Interviewer: The target is a bacterial ASCH domain-containing protein: MDHGPDAMIALSIRQPYIELILRGIKKIEYRTRPTRRRERVYLYASTILADDPQSWAHLGLDPDELTRGRLVGTVEIVDCTGAPGDYQWRLARPERLAQPIRPLKRPQPMFFYPF

The starting nanobody, numbered sequentially like the target, is: QVKLQESGGGLVQPGESLTLSCAVSVRVFSNFTLGWYRQAPGKQREMVASIAFYGAAYYLDSVKGRFTVSRDNTKNTVKLQMNSLKPEDTAIYYCNANRLSSDRSKSYWGQGTQVTVSS

Folding the sequences together gives this model.
């Protein structure tokens, strides 16, 4: 299926980092690769959880309380800085979806078209 | 390169107080969750206190109400105020900095400072 000019791509992120983004707390996404994208993207909650006990403790949530395997929000990628292996993707204007959405296409580790 | 240096450990009597301090050499201090871990001989290292970049703090149940973690984003330091110390608080205390990352966690550790509470 071809992607139209208006198709929104999804960015796959591990919980609890998506919840931190949606709450406006996490404003920089750390990645080993850069991105040239400067657009709004879906936030896809990976089925793999982050191994980050401090972030889980700060939220005070059991991992089962956060949605996984679904699109849960959107966010705008507004900048990318850094060097090979250590890039900072600046995020702005996160928005939570009214309801989580199941992607129609197979999720990928970083970017994928969900529909 | 990230460098963490602890200070403030020592020998105290039960009921006394100590303040641990950690200087953190990083480019963007505000993007780190900072914490204090401790390890007593023969035991596994455990998280004692943690403070997120947005200021929320977490504490191990056995120290809650006695210990306070704080951070100074202008001096790039994290401190642990330890009050009402008990012999069971005896351990090497390690400063920890953890960068929030979706594809991998990245933790940095200090060399540790000894806290000994005599009986």
């Amino acid at each position: 299926m071809d992607h139209g000019p208006d198709a929104m791509i999804a960015l796959s992120i591990r919980q609890p980092y998506i919840e931190l983004i949606l709450r406006g707390i996490k404003k920089i996404e750390y990645r080993t690769r850069p991105t040239r994208r400067r657009e709004r993207v879906y936030l896809y909650a990976s089925t793999i959880l982050a191994d980050d006990p401090q972030s889980w403790a700060h939220l005070g949530l059991d991992p089962d309380e956060l949605t996984r395997g679904r699109l849960v929000g959107t966010v705008e990628i507004v900048d990318c800085t850094g060097a090979p292996g250590d890039y900072q993707w600046r995020l702005a204007r996160p928005e939570r979806l009214a309801q989580p959405i199941r992607p129609l296409k197979r999720p990928q580790p970083m970017f994928f078209y969900p529909f | 390169q990230v460098k963490l240096q602890e200070s403030g450990g020592g020998l105290v009597q039960p009921g006394e107080s100590l303040t641990l301090s950690c200087a953190v050499s990083v480019r963007v201090f505000s993007n780190f969750t900072l914490g204090w871990y401790r390890q007593a001989p023969g035991k596994q290292r455990e998280m004692v206190a943690s403070i997120a970049f947005y200021g929320a703090a977490y504490y191990l149940d056995s120290v809650k109400g006695r210990f306070t973690v704080s951070r100074d984003n202008t001096k790039n330091t994290v401190k642990l105020q330890m009050n009402s110390l008990k012999p069971e608080d005896t351990a090497i205390y390690y400063c920890n900095a953890n960068r929030l990352s979706s594809d991998r966690s990245k933790s940095y550790w200090g060399q540790g400072t000894q806290v000994t509470v005599s009986s």

All structures and binding effects here are predictions, which experiments might contradict.

Does p.Ser50Asp + p.Asn98Arg + p.Asp103Leu + p.Arg104Gln outperform the starting design?

Designer: No, it is predicted to underperform, with no reliable pose. The original residues hydrogen-bond to target Gln54, His58, Asp52 and Thr32. Disrupting those bonds may matter, but no single substitution can be blamed.

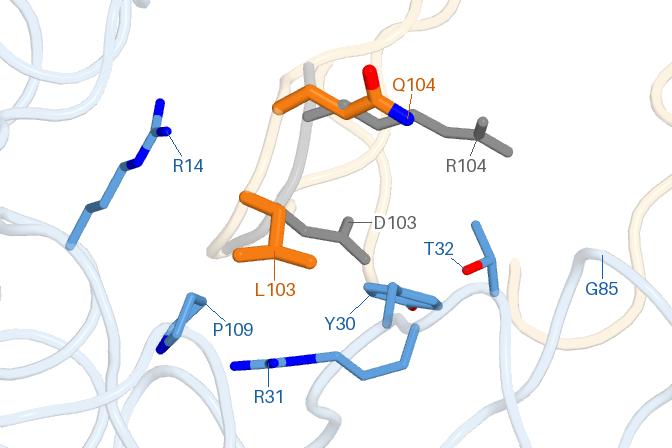
Binder p.Asp103Leu + p.Arg104Gln near target Arg31 and Thr32, with old side chains gray, new ones orange and target residues blue. Each close-up shows one of several predicted models, with close polar atoms joined by dashes; the discussion ignores those that don't recur across predictions.

Interviewer: Does p.Ser50Gln + p.Arg99Tyr help or hurt?

Designer: It hurts predicted binding, and the placement is uncertain. Tyrosine cannot reproduce the salt bridge from binder Arg99 to target Asp86, though lengthening Ser50 could also be responsible.

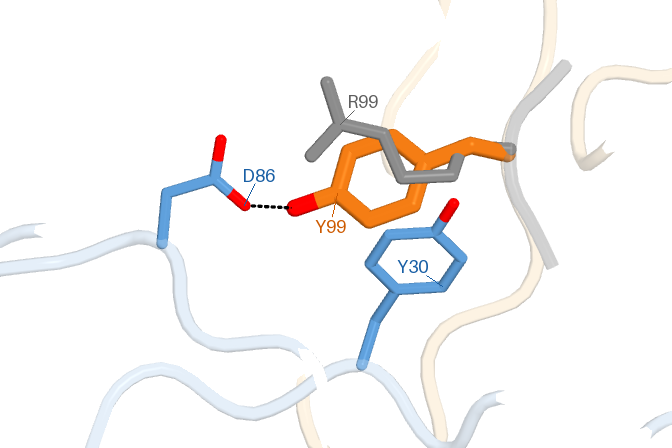
Binder p.Arg99Tyr beside target Tyr30 and Asp86.

Interviewer: Which way does p.Asn98Phe push binding?

Designer: Sharply upward in the prediction, making this the running best. This CDR3 position trades a hydrogen bond with target Asp52 for packing against it, while binder Met47 and Ser50 gain packing on target Ala57 and His58. Covering surface with a ring seems worth more than that bond.

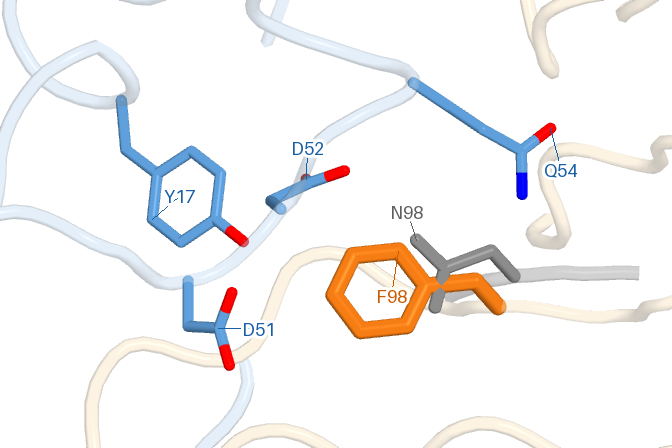
Binder p.Asn98Phe near target Tyr17 and Asp52.

Interviewer: How would you rate p.Thr33Asp + p.Ala57Thr + p.Leu100Pro + p.Ser102Asp for affinity?

Designer: Strongly positive, the model suggests, so all four carry forward. In CDR3, Asp102 bonds to target Arg14's backbone and forms a salt bridge with target Arg31, despite nearby Glu29. Binder Pro100 retains packing on target Tyr17 and may stiffen the loop. Binder Asp33 shifts from target Gln54 to His58, which Thr57 only grazes. Their individual contributions are unresolved.

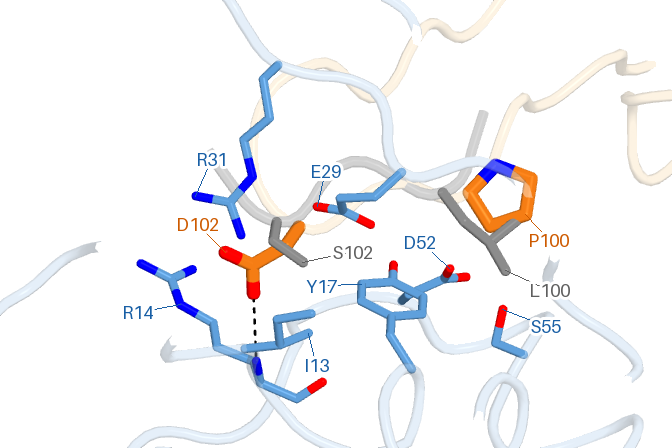
Binder p.Ser102Asp + p.Leu100Pro near target Arg14, Tyr17 and Arg31.

Interviewer: Does p.Thr57His outperform the running best?

Designer: No, predicted binding is far weaker. Either CDR2 residue merely brushes target His58, so direct contacts don't explain it. Elsewhere, binder Tyr37 loses its bond to target Gln54, and Arg104 loses some packing.

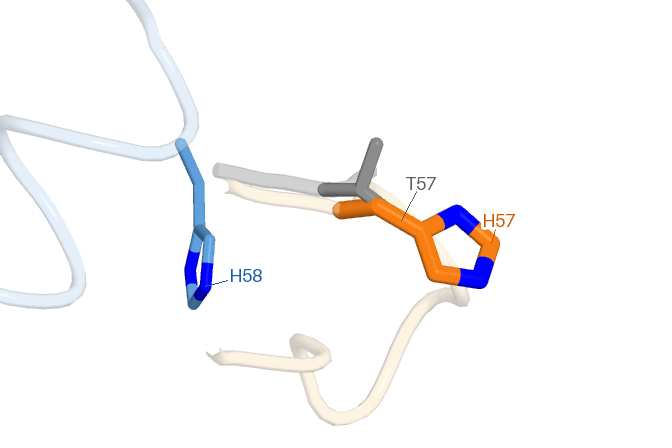
Binder p.Thr57His beside target His58.

Interviewer: Does p.Gly35Arg + p.Ser50Gly + p.Arg99Ser + p.Asp102Asn help or hurt?

Designer: It hurts badly in the model, which finds no convincing pose. The variant removes Ser50's hydroxyl and the charges that pair with target Asp86 and Arg31, while adding bulk near target Gln54. Any of these could contribute.

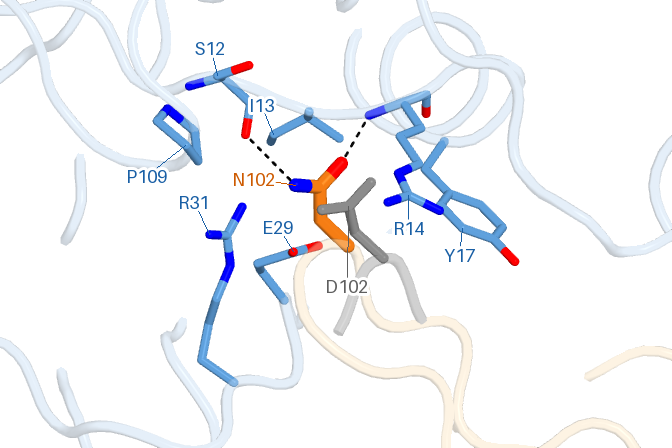
Binder p.Asp102Asn near target Arg14, Glu29 and Arg31.

Interviewer: Where does p.Ser50Lys + p.Pro100Ala send binding?

Designer: Steeply downward, as predicted. In CDR2, lysine loses serine's hydrogen bonds to target Gln54 and His58, perhaps because it is too long. Binder Ala100 still meets target Tyr17 but loses the backbone bond to Lys26.

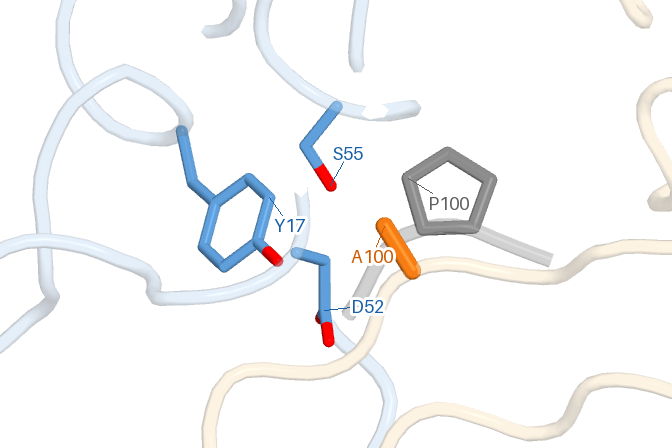
Binder p.Pro100Ala near target Tyr17, Asp52 and Ser55.

Interviewer: What is your rating for p.Arg27Gly + p.Tyr58Met + p.Phe98Ser + p.Asp102Glu?

Designer: Very negative for expected affinity. Binder Ser98 loses the packing on target Asp52, a plausible cause given phenylalanine's earlier gain. Glu102 pairs with target Arg14 instead of Arg31 and leaves Tyr17. Binder Met58 keeps touching target Ala57, and position 27 has no stable contact either way.

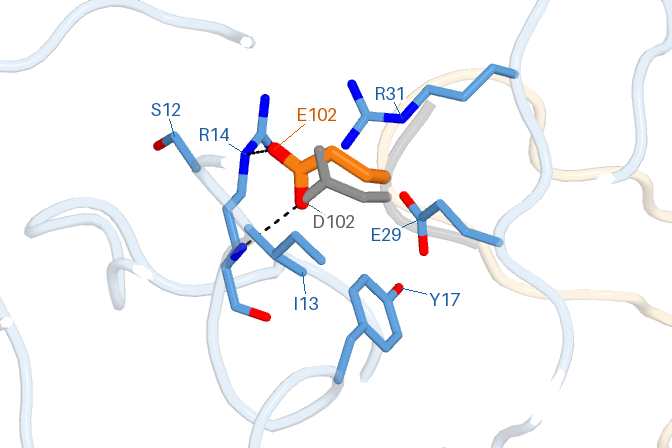
Binder p.Asp102Glu near target Arg14, Tyr17 and Arg31.

Interviewer: Does p.Ala52Gln + p.Pro100Gln + p.Ser101Glu + p.Asp103Phe beat the running best?

Designer: No, it falls far short in the prediction, without a dependable pose. The original residues fit against target His58, Tyr17, Tyr30 and Thr32. All the replacements are larger, so crowding is possible, and phenylalanine cannot make side-chain hydrogen bonds to target Thr32.

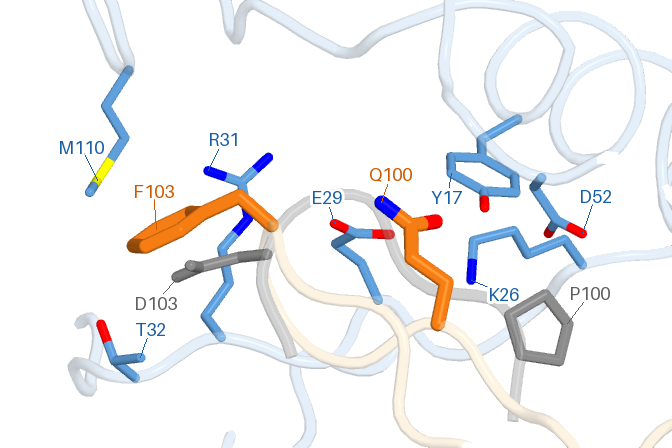
Binder p.Asp103Phe + p.Pro100Gln, overlaid on the earlier design's pose, near target Tyr17, Arg31 and Thr32.

Interviewer: Does p.Ser101Thr help or hurt?

Designer: It hurts computed binding. Threonine keeps the contacts with target Tyr30 and adds bonds to Tyr17 and Glu29, but binder Arg104 loses packing on target Tyr30 and Arg31. The extra methyl may displace the loop.

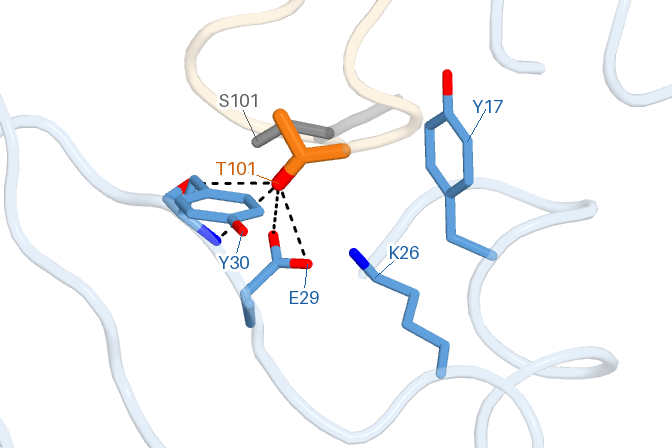
Binder p.Ser101Thr near target Tyr17, Glu29 and Tyr30.

Interviewer: In which direction does p.Ser50Leu + p.Ile51Leu move binding?

Designer: Far downward in the model, with no trustworthy pose. Binder Ile51 hardly contacts the target, so I suspect the loss of Ser50's bonds to target Gln54 and His58, though the pair isn't separated.

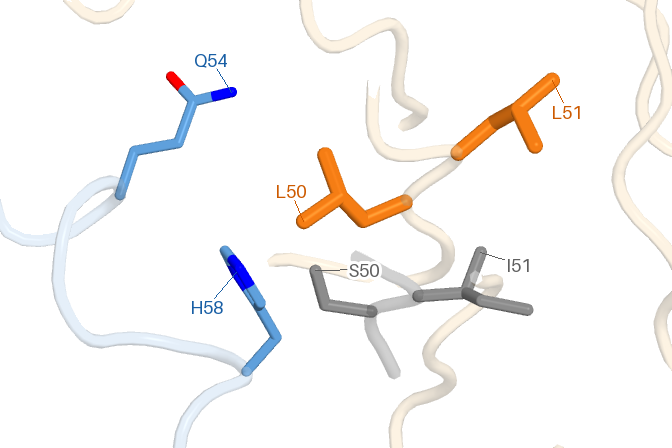
Binder p.Ser50Leu + p.Ile51Leu beside target Gln54 and His58.

Interviewer: How does p.Ser50Tyr + p.Ala52His rate?

Designer: Strongly negative for predicted affinity. Tyr50 still bonds to target Gln54, and His52 reaches the backbone of target Ala57 and His58. However, binder Asp33 and Met47 lose packing, suggesting that the rings push their neighbors off this helix.

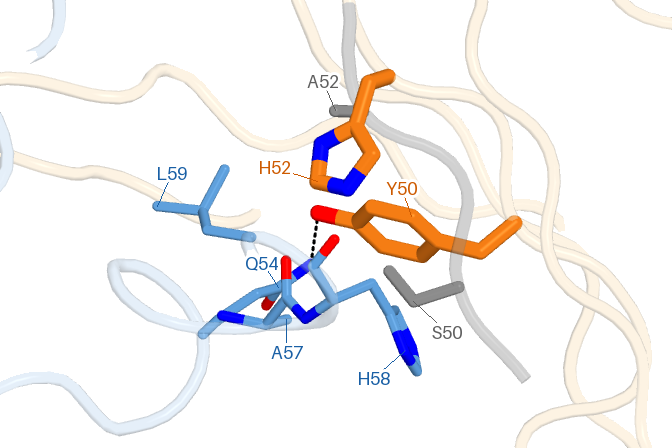
Binder p.Ser50Tyr + p.Ala52His near target Gln54, Ala57, His58 and Leu59.

Interviewer: Does p.Tyr54Asp + p.Asp102Ser outperform the running best?

Designer: No, it is expected to bind far worse, and its pose is unresolved. Aspartate poorly replaces a CDR2 ring lying on hydrophobic target Leu20 and Ile25, while serine forfeits the salt bridge to target Arg31.

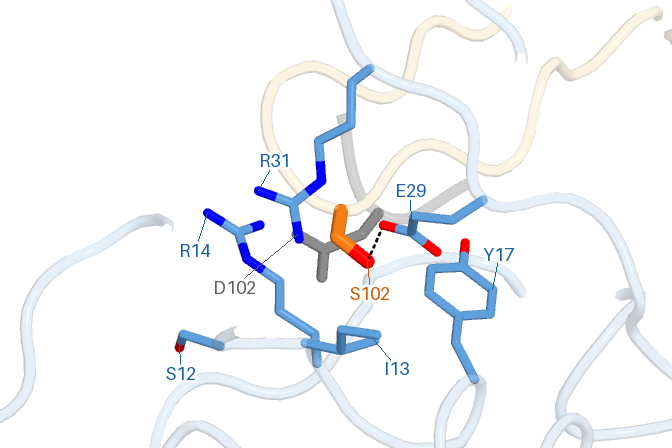
Binder p.Asp102Ser near target Arg14, Glu29 and Arg31.

Interviewer: Does p.Arg104Asn + p.Lys106Arg help or hurt?

Designer: It helps predicted binding and becomes the running best. Asn104 retains packing on target Tyr30, Arg31 and Thr32, adding a backbone bond with Tyr30 and a hydrogen bond to Asp86. Binder Arg106 preserves lysine's salt bridge to that aspartate. CDR3 may sit more snugly, through either substitution or both.

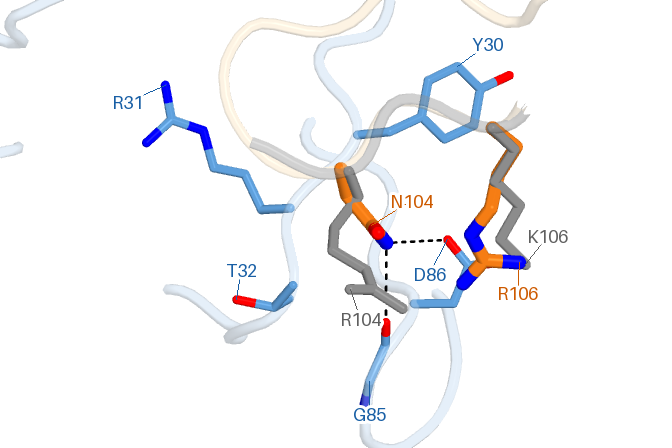
Binder p.Arg104Asn + p.Lys106Arg near target Tyr30, Thr32 and Asp86.

Interviewer: Which way does p.Pro100Gln + p.Ser101Asp push binding?

Designer: Downward, the model says. Gln100 swaps the backbone bond to target Lys26 for a bond to Ser55. Binder Asp101 pairs with target Lys26 but sets a negative charge beside Glu29, where serine made a hydrogen bond. Binder Asp102 also loses its bridge to target Arg31.

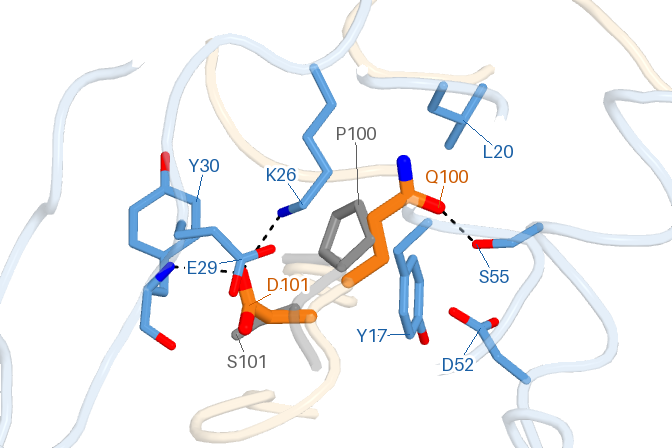
Binder p.Ser101Asp + p.Pro100Gln near target Lys26, Glu29 and Ser55.

Interviewer: How would you rate p.Tyr54Trp?

Designer: Null, most likely, for predicted affinity, so tyrosine stays. Tryptophan covers target Leu20 and Ile25 too, and reaches His58 and Leu59 without evident benefit.

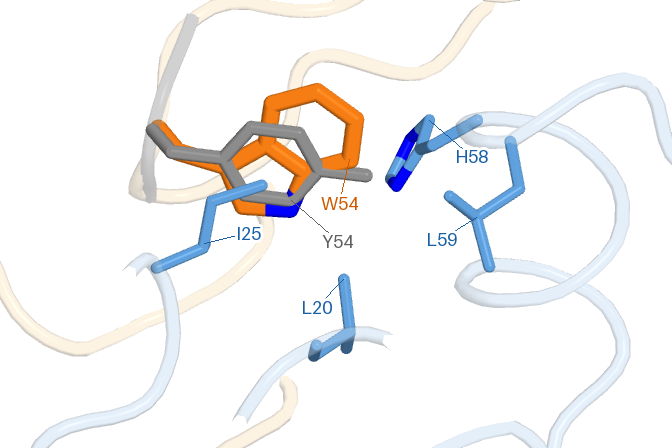
Binder p.Tyr54Trp near target Leu20, Ile25, His58 and Leu59.

Interviewer: Does p.Asn31Ser outperform the running best?

Designer: No, they are predicted to perform alike, and asparagine stays. This CDR1 position exchanges a hydrogen bond to target Tyr30 for packing, so that bond seems dispensable.

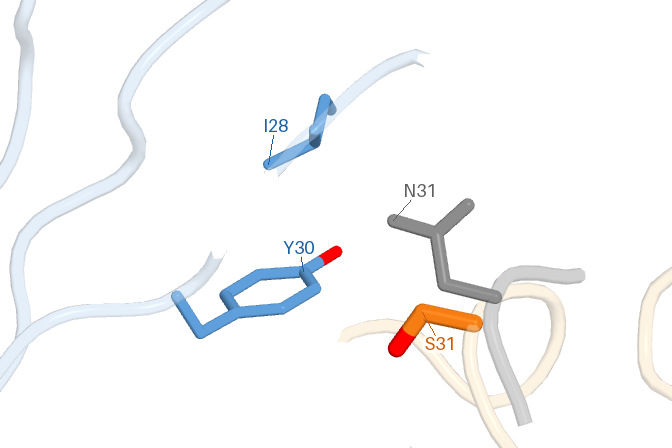
Binder p.Asn31Ser beside target Ile28 and Tyr30.

Interviewer: Which design is best overall?

Designer: The one carrying p.Thr33Asp + p.Ala57Thr + p.Asn98Phe + p.Leu100Pro + p.Ser102Asp + p.Arg104Asn + p.Lys106Arg, with a confident pose and predicted binding far above the start: QVKLQESGGGLVQPGESLTLSCAVSVRVFSNFDLGWYRQAPGKQREMVASIAFYGATYYLDSVKGRFTVSRDNTKNTVKLQMNSLKPEDTAIYYCNAFRPSDDNSRSYWGQGTQVTVSS

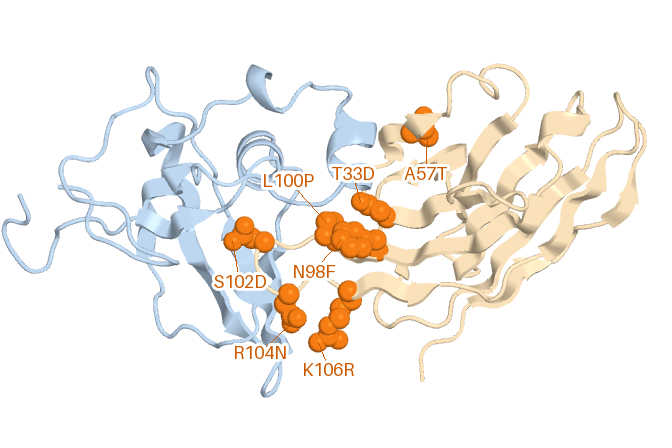
The final complex, with the target pale blue, the binder pale orange and side chains changed from the start as orange spheres.

Interviewer: What does this target want from a binder?

Designer: The predictions favor a CDR3 fitted along target Glu29 to Thr32. That means phenylalanine at binder position 98 against target Asp52, proline at 100 against Tyr17, and serine at 101 beside Glu29. Aspartate at 102 meets target Arg14 and Arg31, aspartate at 103 bonds to Thr32, and asparagine at 104 joins arginines at 99 and 106 around Asp86.

In CDR2, they favor small residues at 50 and 52, with serine's hydroxyl reaching target Gln54 and His58, and an aromatic ring at 54 over target Leu20 and Ile25.

They disfavor histidine at binder position 57 and threonine at 101. Replacing Ser50, Arg99 or Asp102 also looks risky, although that evidence comes only from combined substitutions. Extra contacts are no guarantee of better predicted binding, especially when neighboring residues lose theirs.